User: The target is the ribosomal processing cysteine protease Prp from Eubacteriales.

Target sequence: MTKVVFRRDAEGMVSSVDILGHAGYADEGEDIVCAAITSAVQLAHIMLNDMMGLVFDTVVEQEGAHIAMDFSDDVREAAQNVLEALQMHYREMQENYPEFIQVTEV

Starting nanobody, numbered sequentially along the chain: QVQLQESGGGLVQPGGSLRLSCAASGSVFEDHEAGWYRQAPGKQRELVAAITKVGGTRYADSVKGRFTISRDNAKNTVYLQMNSLKPEDTAVYYCTAVKWFAGEEYWGQGTQVTVSS

In silico complex, binder last:
């Protein structure tokens, strides 16, 4: 199961996204969902960094075990449309694949 | 086999200026986010400035309005213009180039900047 955590600041803006590909032996269905999760965050990163020119804190650990994006106050507002779309997409994936992806907000 | 080479460091008086350069051995800055980090004795390394492939920039609060990052892709070079230098800016400055989802991260050897009377 992959865990996706969205954090929001006091104004309700998404401040960070953490993707944790933890635990256990991957089944065939889990491999497909993990690839879809990784592809979506990479697209979001391209939109934010390469197209919009935003600089933010990124962690990409080998094998996709941990991917994180953290947005400081100065870039956070500009990132919201992409981050909200990413959250909507992952929530839809959770509805379709509840055993493989869990989306939480804190 | 990309190599980054910093230059332009040295001793300067408070209020003075320096321009750091970072030359790459290949066309790395065209595809990578570039950055400058610094590390003072007894302190952790900190981001000073970064510039994306499309020219977006970010600065540490302590250097905003005084430092400017820029790049020249034709010369494979990234610059840090440092104005109104303070003793607190004394550190070893490192150039970086990062391509996030390709696992590519390059660092220079560092250049010393000393701001002292």
């Amino acid at each position: 199961m992959t865990k996706v955590v969205f954090r929001r600041d006091a104004e309700g803006m998404v401040s960070s996204v953490d993707i944790l590909g933890h635990a256990g032996y991957a089944d065939e269905g889990e491999d497909i969902v993990c690839a879809a999760i990784t592809s979506a965050v990479q697209l979001a990163h391209i939109m934010l960094n390469d197209m919009m020119g935003l600089v933010f804190d990124t962690v990409v650990e080998q094998e996709g075990a941990h991917i994180a994006m953290d947005f400081s106050d100065d870039v956070r507002e500009a990132a919201q449309n992409v981050l909200e779309a990413l959250q909507m997409h992952y929530r839809e994936m959770q509805e379709n694949y509840p055993e493989f992806i869990q989306v939480t907000e804190v | 086999q990309v190599q980054l080479q910093e230059s332009g460091g040295g001793l300067v008086q408070p209020g003075g200026s320096l321009r750091l350069s970072c030359a790459a051995s290949g066309s790395v800055f065209e595809d990578h986010e570039a950055g400058w980090y610094r590390q003072a004795p007894g302190k952790q390394r900190e981001l000073v400035a970064a510039i994306t492939k499309v020219g977006g920039t970010r600065y540490a609060d302590s250097v905003k309005g005084r430092f400017t990052i820029s790049r020249d892709n034709a010369k494979n070079t990234v610059y840090l213009q440092m104005n109104s230098l303070k003793p607190e800016d004394t550190a070893v400055y490192y150039c970086t180039a990062v391509k996030w989802f390709a696992g590519e991260e390059y660092w220079g050897q560092g250049t010393q900047v000393t701001v002292s009377s």

Model: Every structure and binding outcome here is a prediction from a modelled interface, not a measurement.

User: What happens with V to I at position 54 and R to P at position 58, both in the binder's CDR2?

Model: Computed binding goes down. In the parent sequence, V54 rests against target D50, while R58 lies on target V55, forms a salt bridge with D57 and hydrogen-bonds to S72. The variant has no reliable pose. Proline cannot make arginine's polar contacts, a plausible cost, though either change could be responsible.

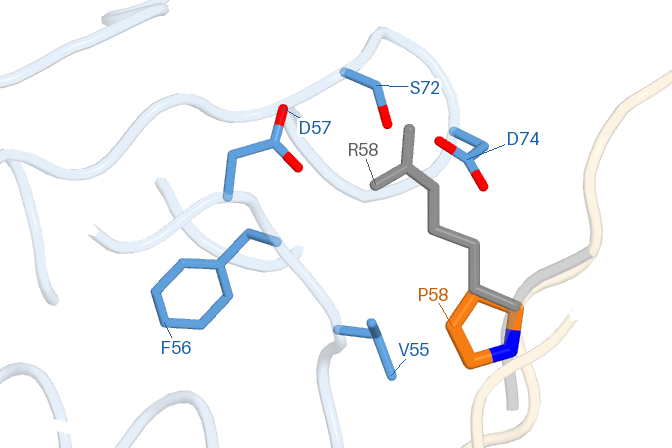
R to P at position 58, overlaid on the parent's pose near target V55, D57 and S72, with the old side chain gray, the new one orange and the target blue. In every panel, a dashed line is a polar contact in that particular model; the description keeps to bonds found in a majority of the models.

User: And R to V at position 58 alone?

Model: The modelled interaction gets weaker, and the binder's placement becomes uncertain. Valine is short and uncharged, so greasy contact with target V55 probably cannot replace arginine's bonds to D57 and S72.

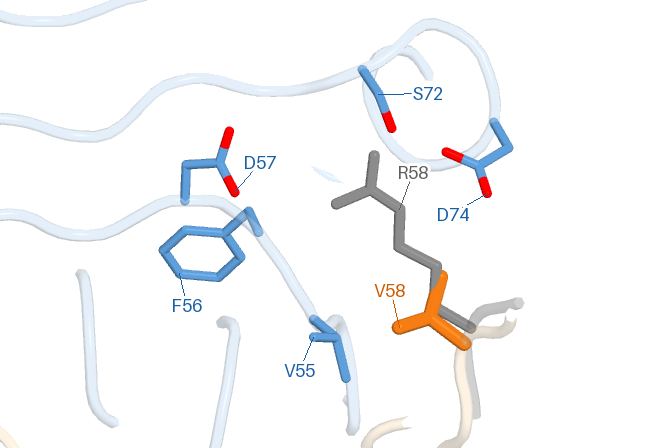
R to V at position 58, with target V55, D57 and S72.

User: What about G to V at position 56 in CDR2?

Model: Computed binding drops. Binder G56 only grazes target G53 and V55, and the valine version finds no convincing pose. The loop may need glycine's small size or backbone freedom here.

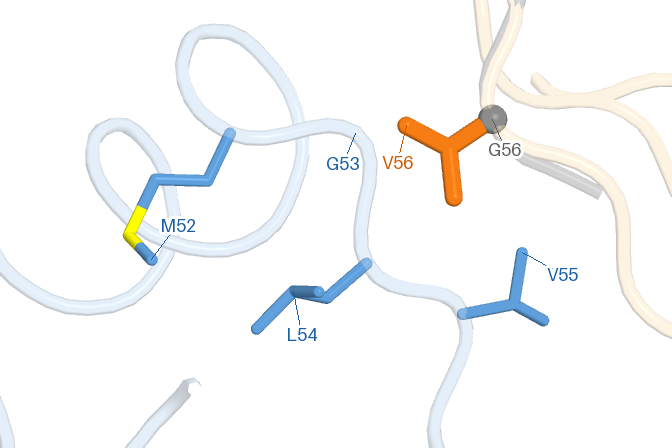
G to V at position 56, overlaid on the parent's pose beside target G53 and V55.

User: How do T to I at position 57 and R to K at position 58 fare together?

Model: The modelled interaction gets stronger, and this variant becomes the parent sequence. Binder K58 keeps the contact with target V55 and the hydrogen bond to S72, but its salt bridge goes to D74 instead of D57. Binder T57 brushes target G53 and V55, whereas I57 makes no lasting contact. Lysine may suit these acidic surroundings better, but the credit belongs to the pair.

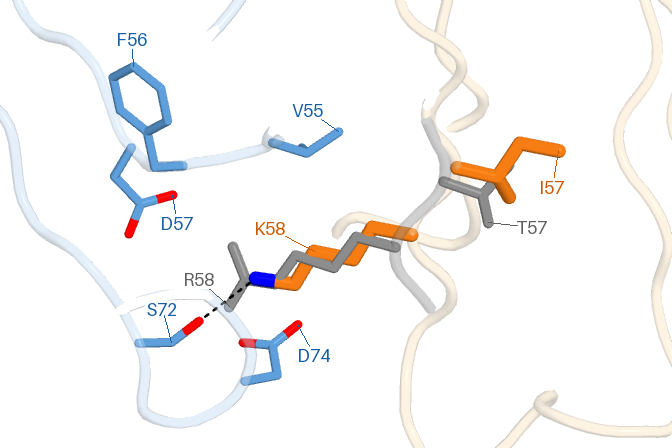
R to K at position 58 and T to I at position 57, with target V55, D57, S72 and D74.

User: What does A to Q at position 50 do?

Model: Computed binding falls sharply. Binder A50, in CDR2, sits against target V55, and with glutamine no dependable pose emerges. A longer, polar side chain probably fits poorly against that hydrophobic loop residue.

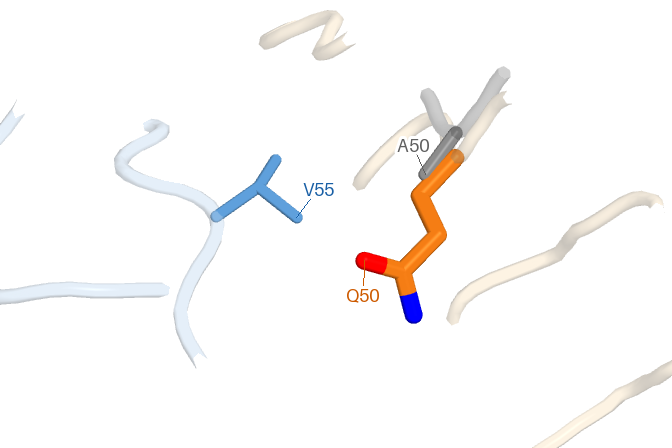
A to Q at position 50, with target V55.

User: And K to E at position 58?

Model: The modelled interaction weakens. Binder E58 still lies on target V55, but the hydrogen bond to S72 is gone, and the salt bridge with D74 gives way to a close approach of like charges. Repulsion is a likely contributor.

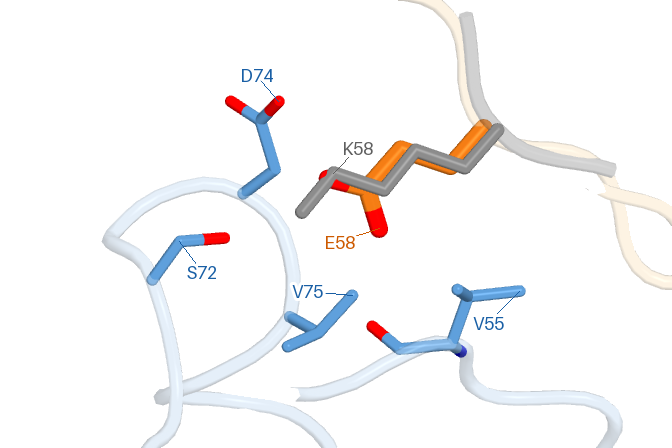
K to E at position 58, with target V55, S72 and D74.

User: What about E to I at position 33 in CDR1?

Model: Computed binding goes down a long way. Binder E33 hydrogen-bonds to N49 on a target helix, which an isoleucine side chain cannot do. The variant has no settled pose, suggesting that this polar link helps position the binder.

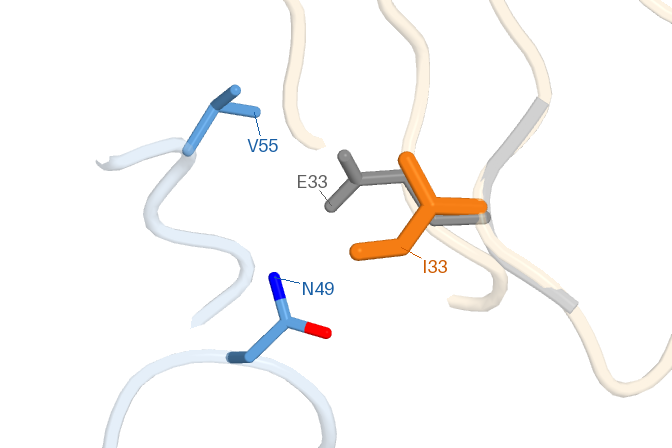
E to I at position 33, with target N49 and V55.

User: What comes of T to P at position 52 with F to Y at position 101?

Model: The modelled interaction gets much weaker, with no trustworthy pose. In the parent sequence, T52 in CDR2 touches target G53, and F101 in CDR3 nestles among target V41, Q42, H45, V60 and I67. Proline could distort CDR2, or tyrosine's hydroxyl could sit badly in that partly hydrophobic patch. This variant cannot separate the two.

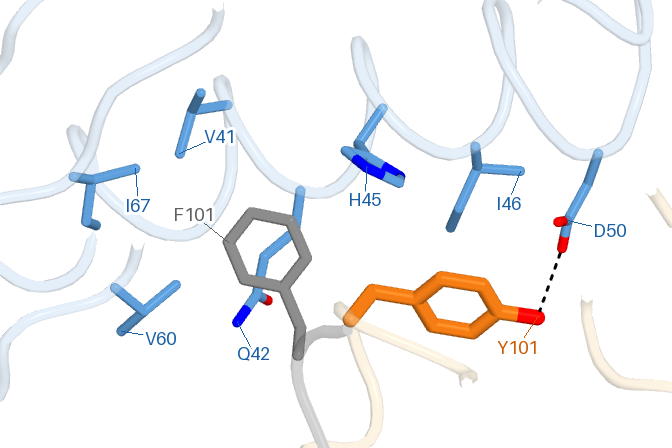
F to Y at position 101, with target V41, Q42, H45, V60 and I67.

User: How about K to T at position 58?

Model: Computed binding declines, and the pose is uncertain. Threonine lacks the reach and charge that lysine uses to engage target S72 and D74. Along with the valine and glutamate results, this points to a preference for a long, positive side chain.

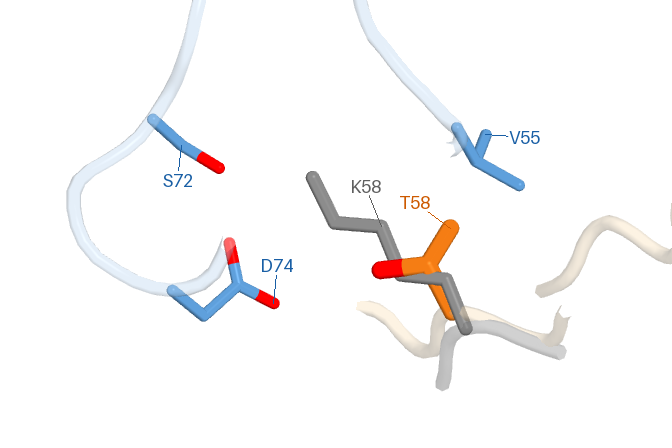
K to T at position 58, with target V55, S72 and D74.

User: And G to D at position 55 in CDR2?

Model: Computed binding goes up, so D55 joins the parent sequence. Neither glycine nor aspartate at this binder position keeps a steady contact with the target, so the contacts do not explain the gain. An effect on loop shape is possible.

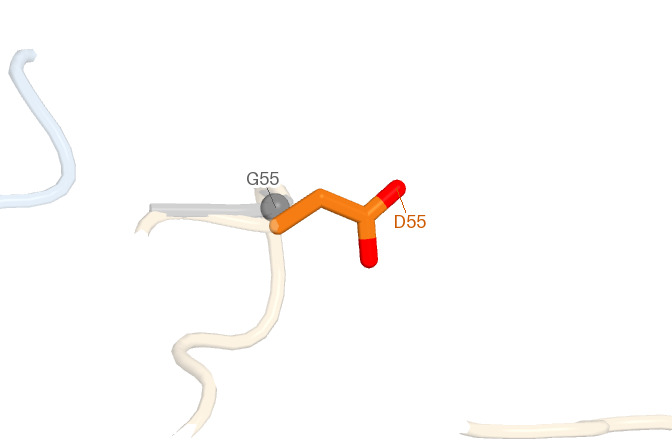
G to D at position 55, with no target residue near enough to be drawn.

User: What happens with V to R at position 54?

Model: The modelled interaction gets weaker. Binder R54 rests against target D50 just as valine does, and forms no salt bridge despite the opposite charges. The contacts leave the loss unexplained, though a compact side chain may be easier to accommodate.

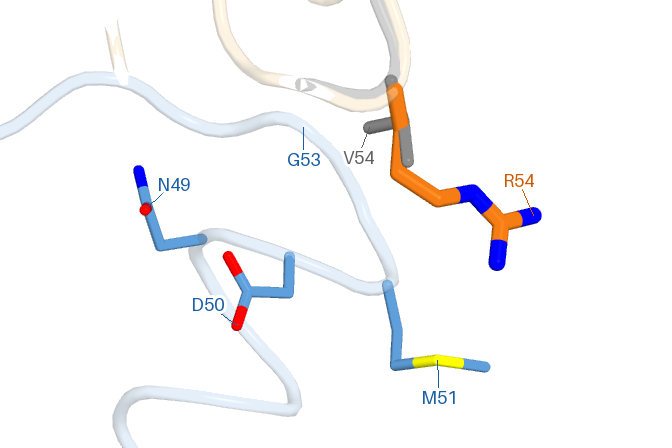
V to R at position 54, with target D50 and its neighbors.

User: What about W to H at position 100 in CDR3?

Model: Computed binding stays about level, and the parent sequence keeps W100. Histidine lies against target H45 and T58 as tryptophan does, so a smaller aromatic ring seems enough for this spot between helix and strand.

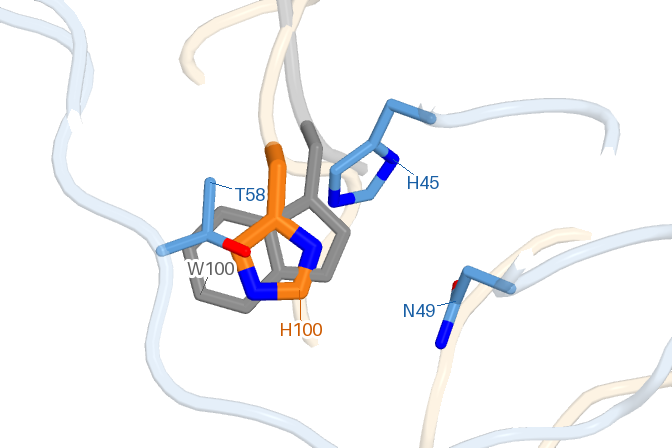
W to H at position 100, with target H45 and T58.

User: And K to Q at position 53 together with W to S at position 100?

Model: The modelled interaction loses strength. In CDR2, Q53 still touches target D50, but a hydrogen bond replaces lysine's salt bridge. Binder S100 keeps the contact with target T58 and loses H45, while binder E33 gains a contact with target V55. The missing charge, the missing ring or both could account for the decline.

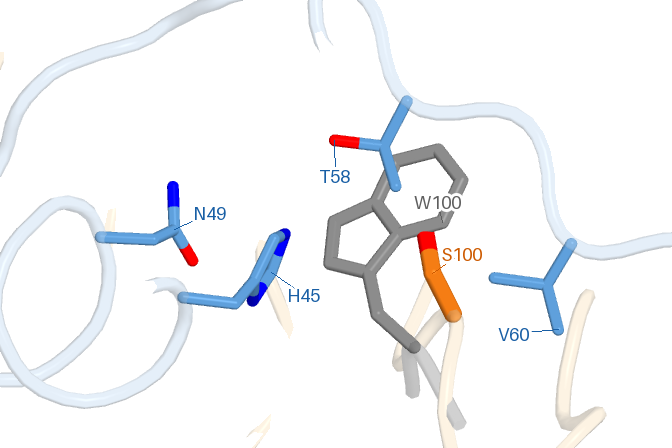
W to S at position 100, with target H45 and T58.

User: What does T to P at position 52 do by itself?

Model: Computed binding plunges. Threonine's fit against target G53 gives way to an unreliable pose, perhaps because proline restricts the CDR2 backbone. This change alone is enough for a large loss, so the earlier pairing says little about tyrosine at position 101.

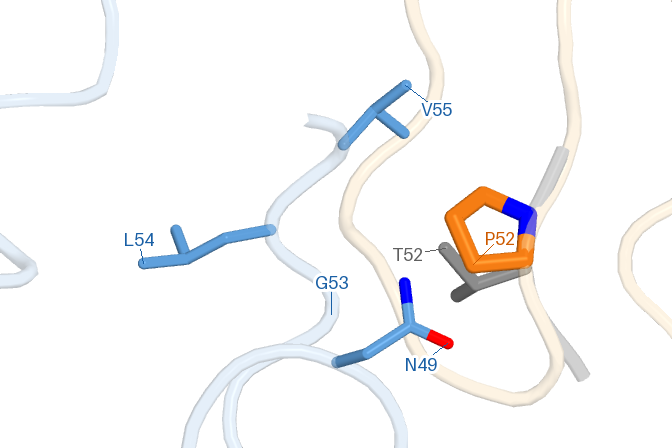
T to P at position 52, overlaid on the parent's pose near target N49, G53 and V55.

User: How does E to Q at position 33 fare?

Model: The modelled interaction strengthens, and Q33 is carried into the parent sequence. Glutamine keeps the hydrogen bond to target N49, while binder W100 gains a contact with target V60 and a hydrogen bond to the backbone of target T58. Removing a negative charge near an acidic surface while keeping a polar group may let the binder settle more snugly.

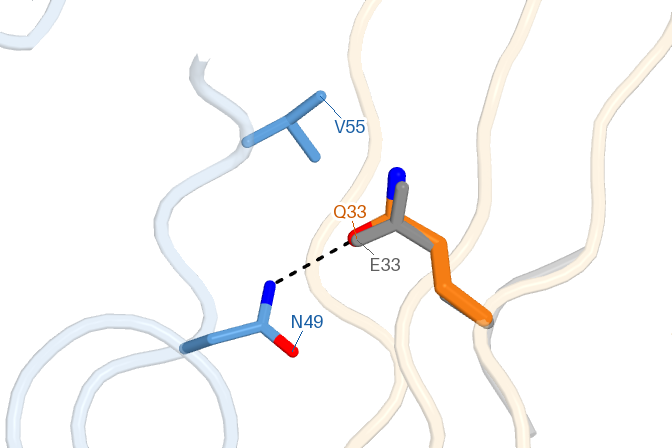
E to Q at position 33, with target N49 and V55.

User: What about G to L at position 56?

Model: Computed binding goes down steeply. Glycine's light touch on target G53 and V55 is replaced by a pose too uncertain to interpret. As with valine, the likely trouble is added bulk or lost backbone flexibility.

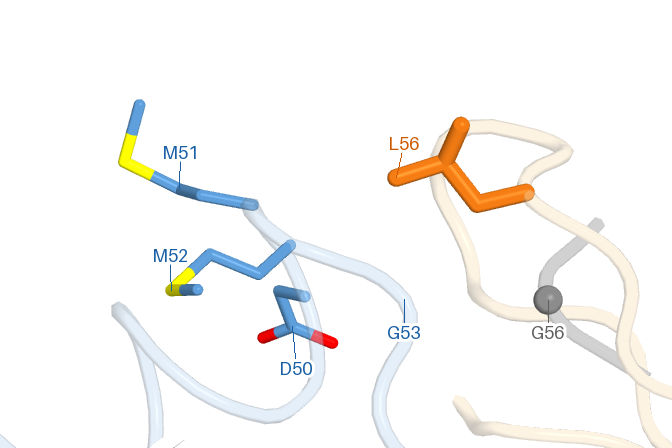
G to L at position 56, with target D50, M51, M52 and G53.

User: And T to D at position 52 with G to K at position 103?

Model: The modelled interaction is far weaker, and no clear pose emerges. In the parent sequence, T52 touches target G53, while G103 in CDR3 has no stable target contact. Aspartate may be unwelcome against the target's loop, or lysine may disturb CDR3, but neither change can be singled out.

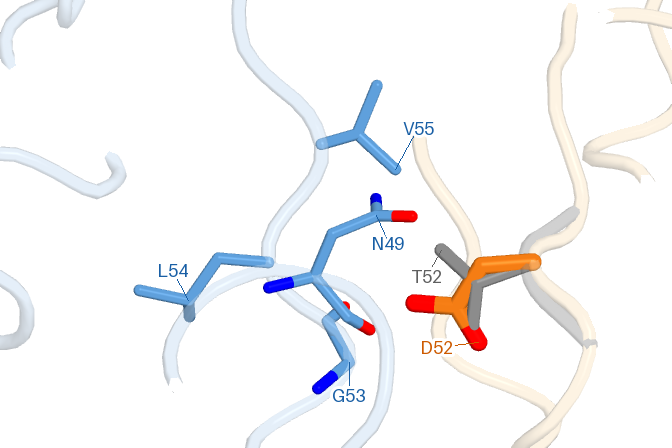
T to D at position 52, overlaid on the parent's pose near target N49, G53 and V55.

User: What happens with F to S at position 101?

Model: Computed binding is essentially unchanged, and the parent sequence keeps F101. Serine touches target Q42 and I46, giving up phenylalanine's contacts with V41, H45, V60 and I67. Binder V54 leaves target D50, and binder W100 loses its hydrogen bond to the target T58 backbone, but binder K99 gains a salt bridge with target D50. This rearrangement may offset the loss of the ring.

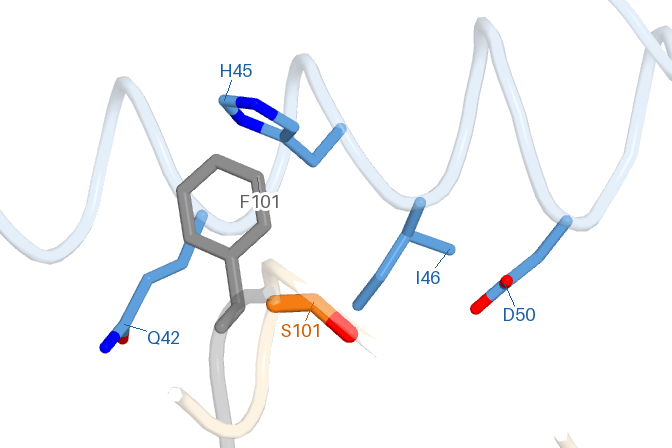
F to S at position 101, with the parent overlaid on the new pose near target Q42, H45, I46 and D50.

User: Which design is best overall, and what does this target want from a binder?

Model: The best design combines E to Q at position 33, G to D at position 55, T to I at position 57 and R to K at position 58. Its computed binding is far stronger than the starting design's, and its predicted interface is moderately confident.

Final sequence: QVQLQESGGGLVQPGGSLRLSCAASGSVFEDHQAGWYRQAPGKQRELVAAITKVDGIKYADSVKGRFTISRDNAKNTVYLQMNSLKPEDTAVYYCTAVKWFAGEEYWGQGTQVTVSS

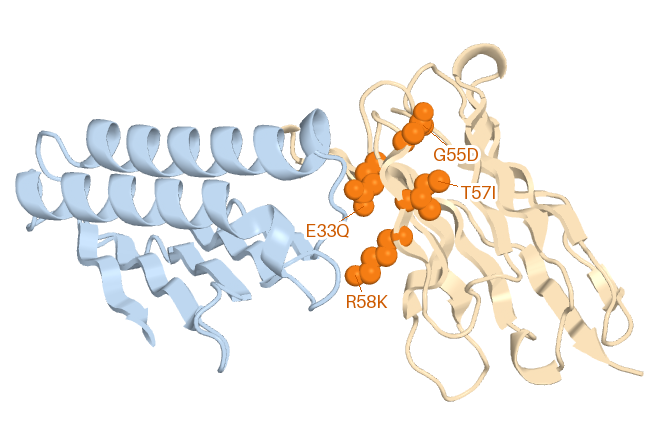
The whole final complex, with the target pale blue, the binder pale orange and the side chains that differ from the start as orange spheres.

The predictions favor a neutral hydrogen-bonding side chain at binder position 33, facing target N49, and a long, positive one at 58, reaching across target V55 to S72 and D74. Binder K53 and V54 meet target D50, although the value of lysine's charge is not isolated. Small residues suit the target loop around G53 and V55, with binder A50, T52 and G56 preferred over the alternatives tried. Binder D55 helps without a steady contact.

In CDR3, W100 and F101 cover the target's helix and strand surface around H45, T58, V60 and I67. There is some latitude here, since histidine at 100 or serine at 101 gives similar computed binding.

The predictions argue against isoleucine at binder position 33, glutamine at 50, proline at 52, arginine at 54, bulky side chains at 56, and short or negative ones at 58.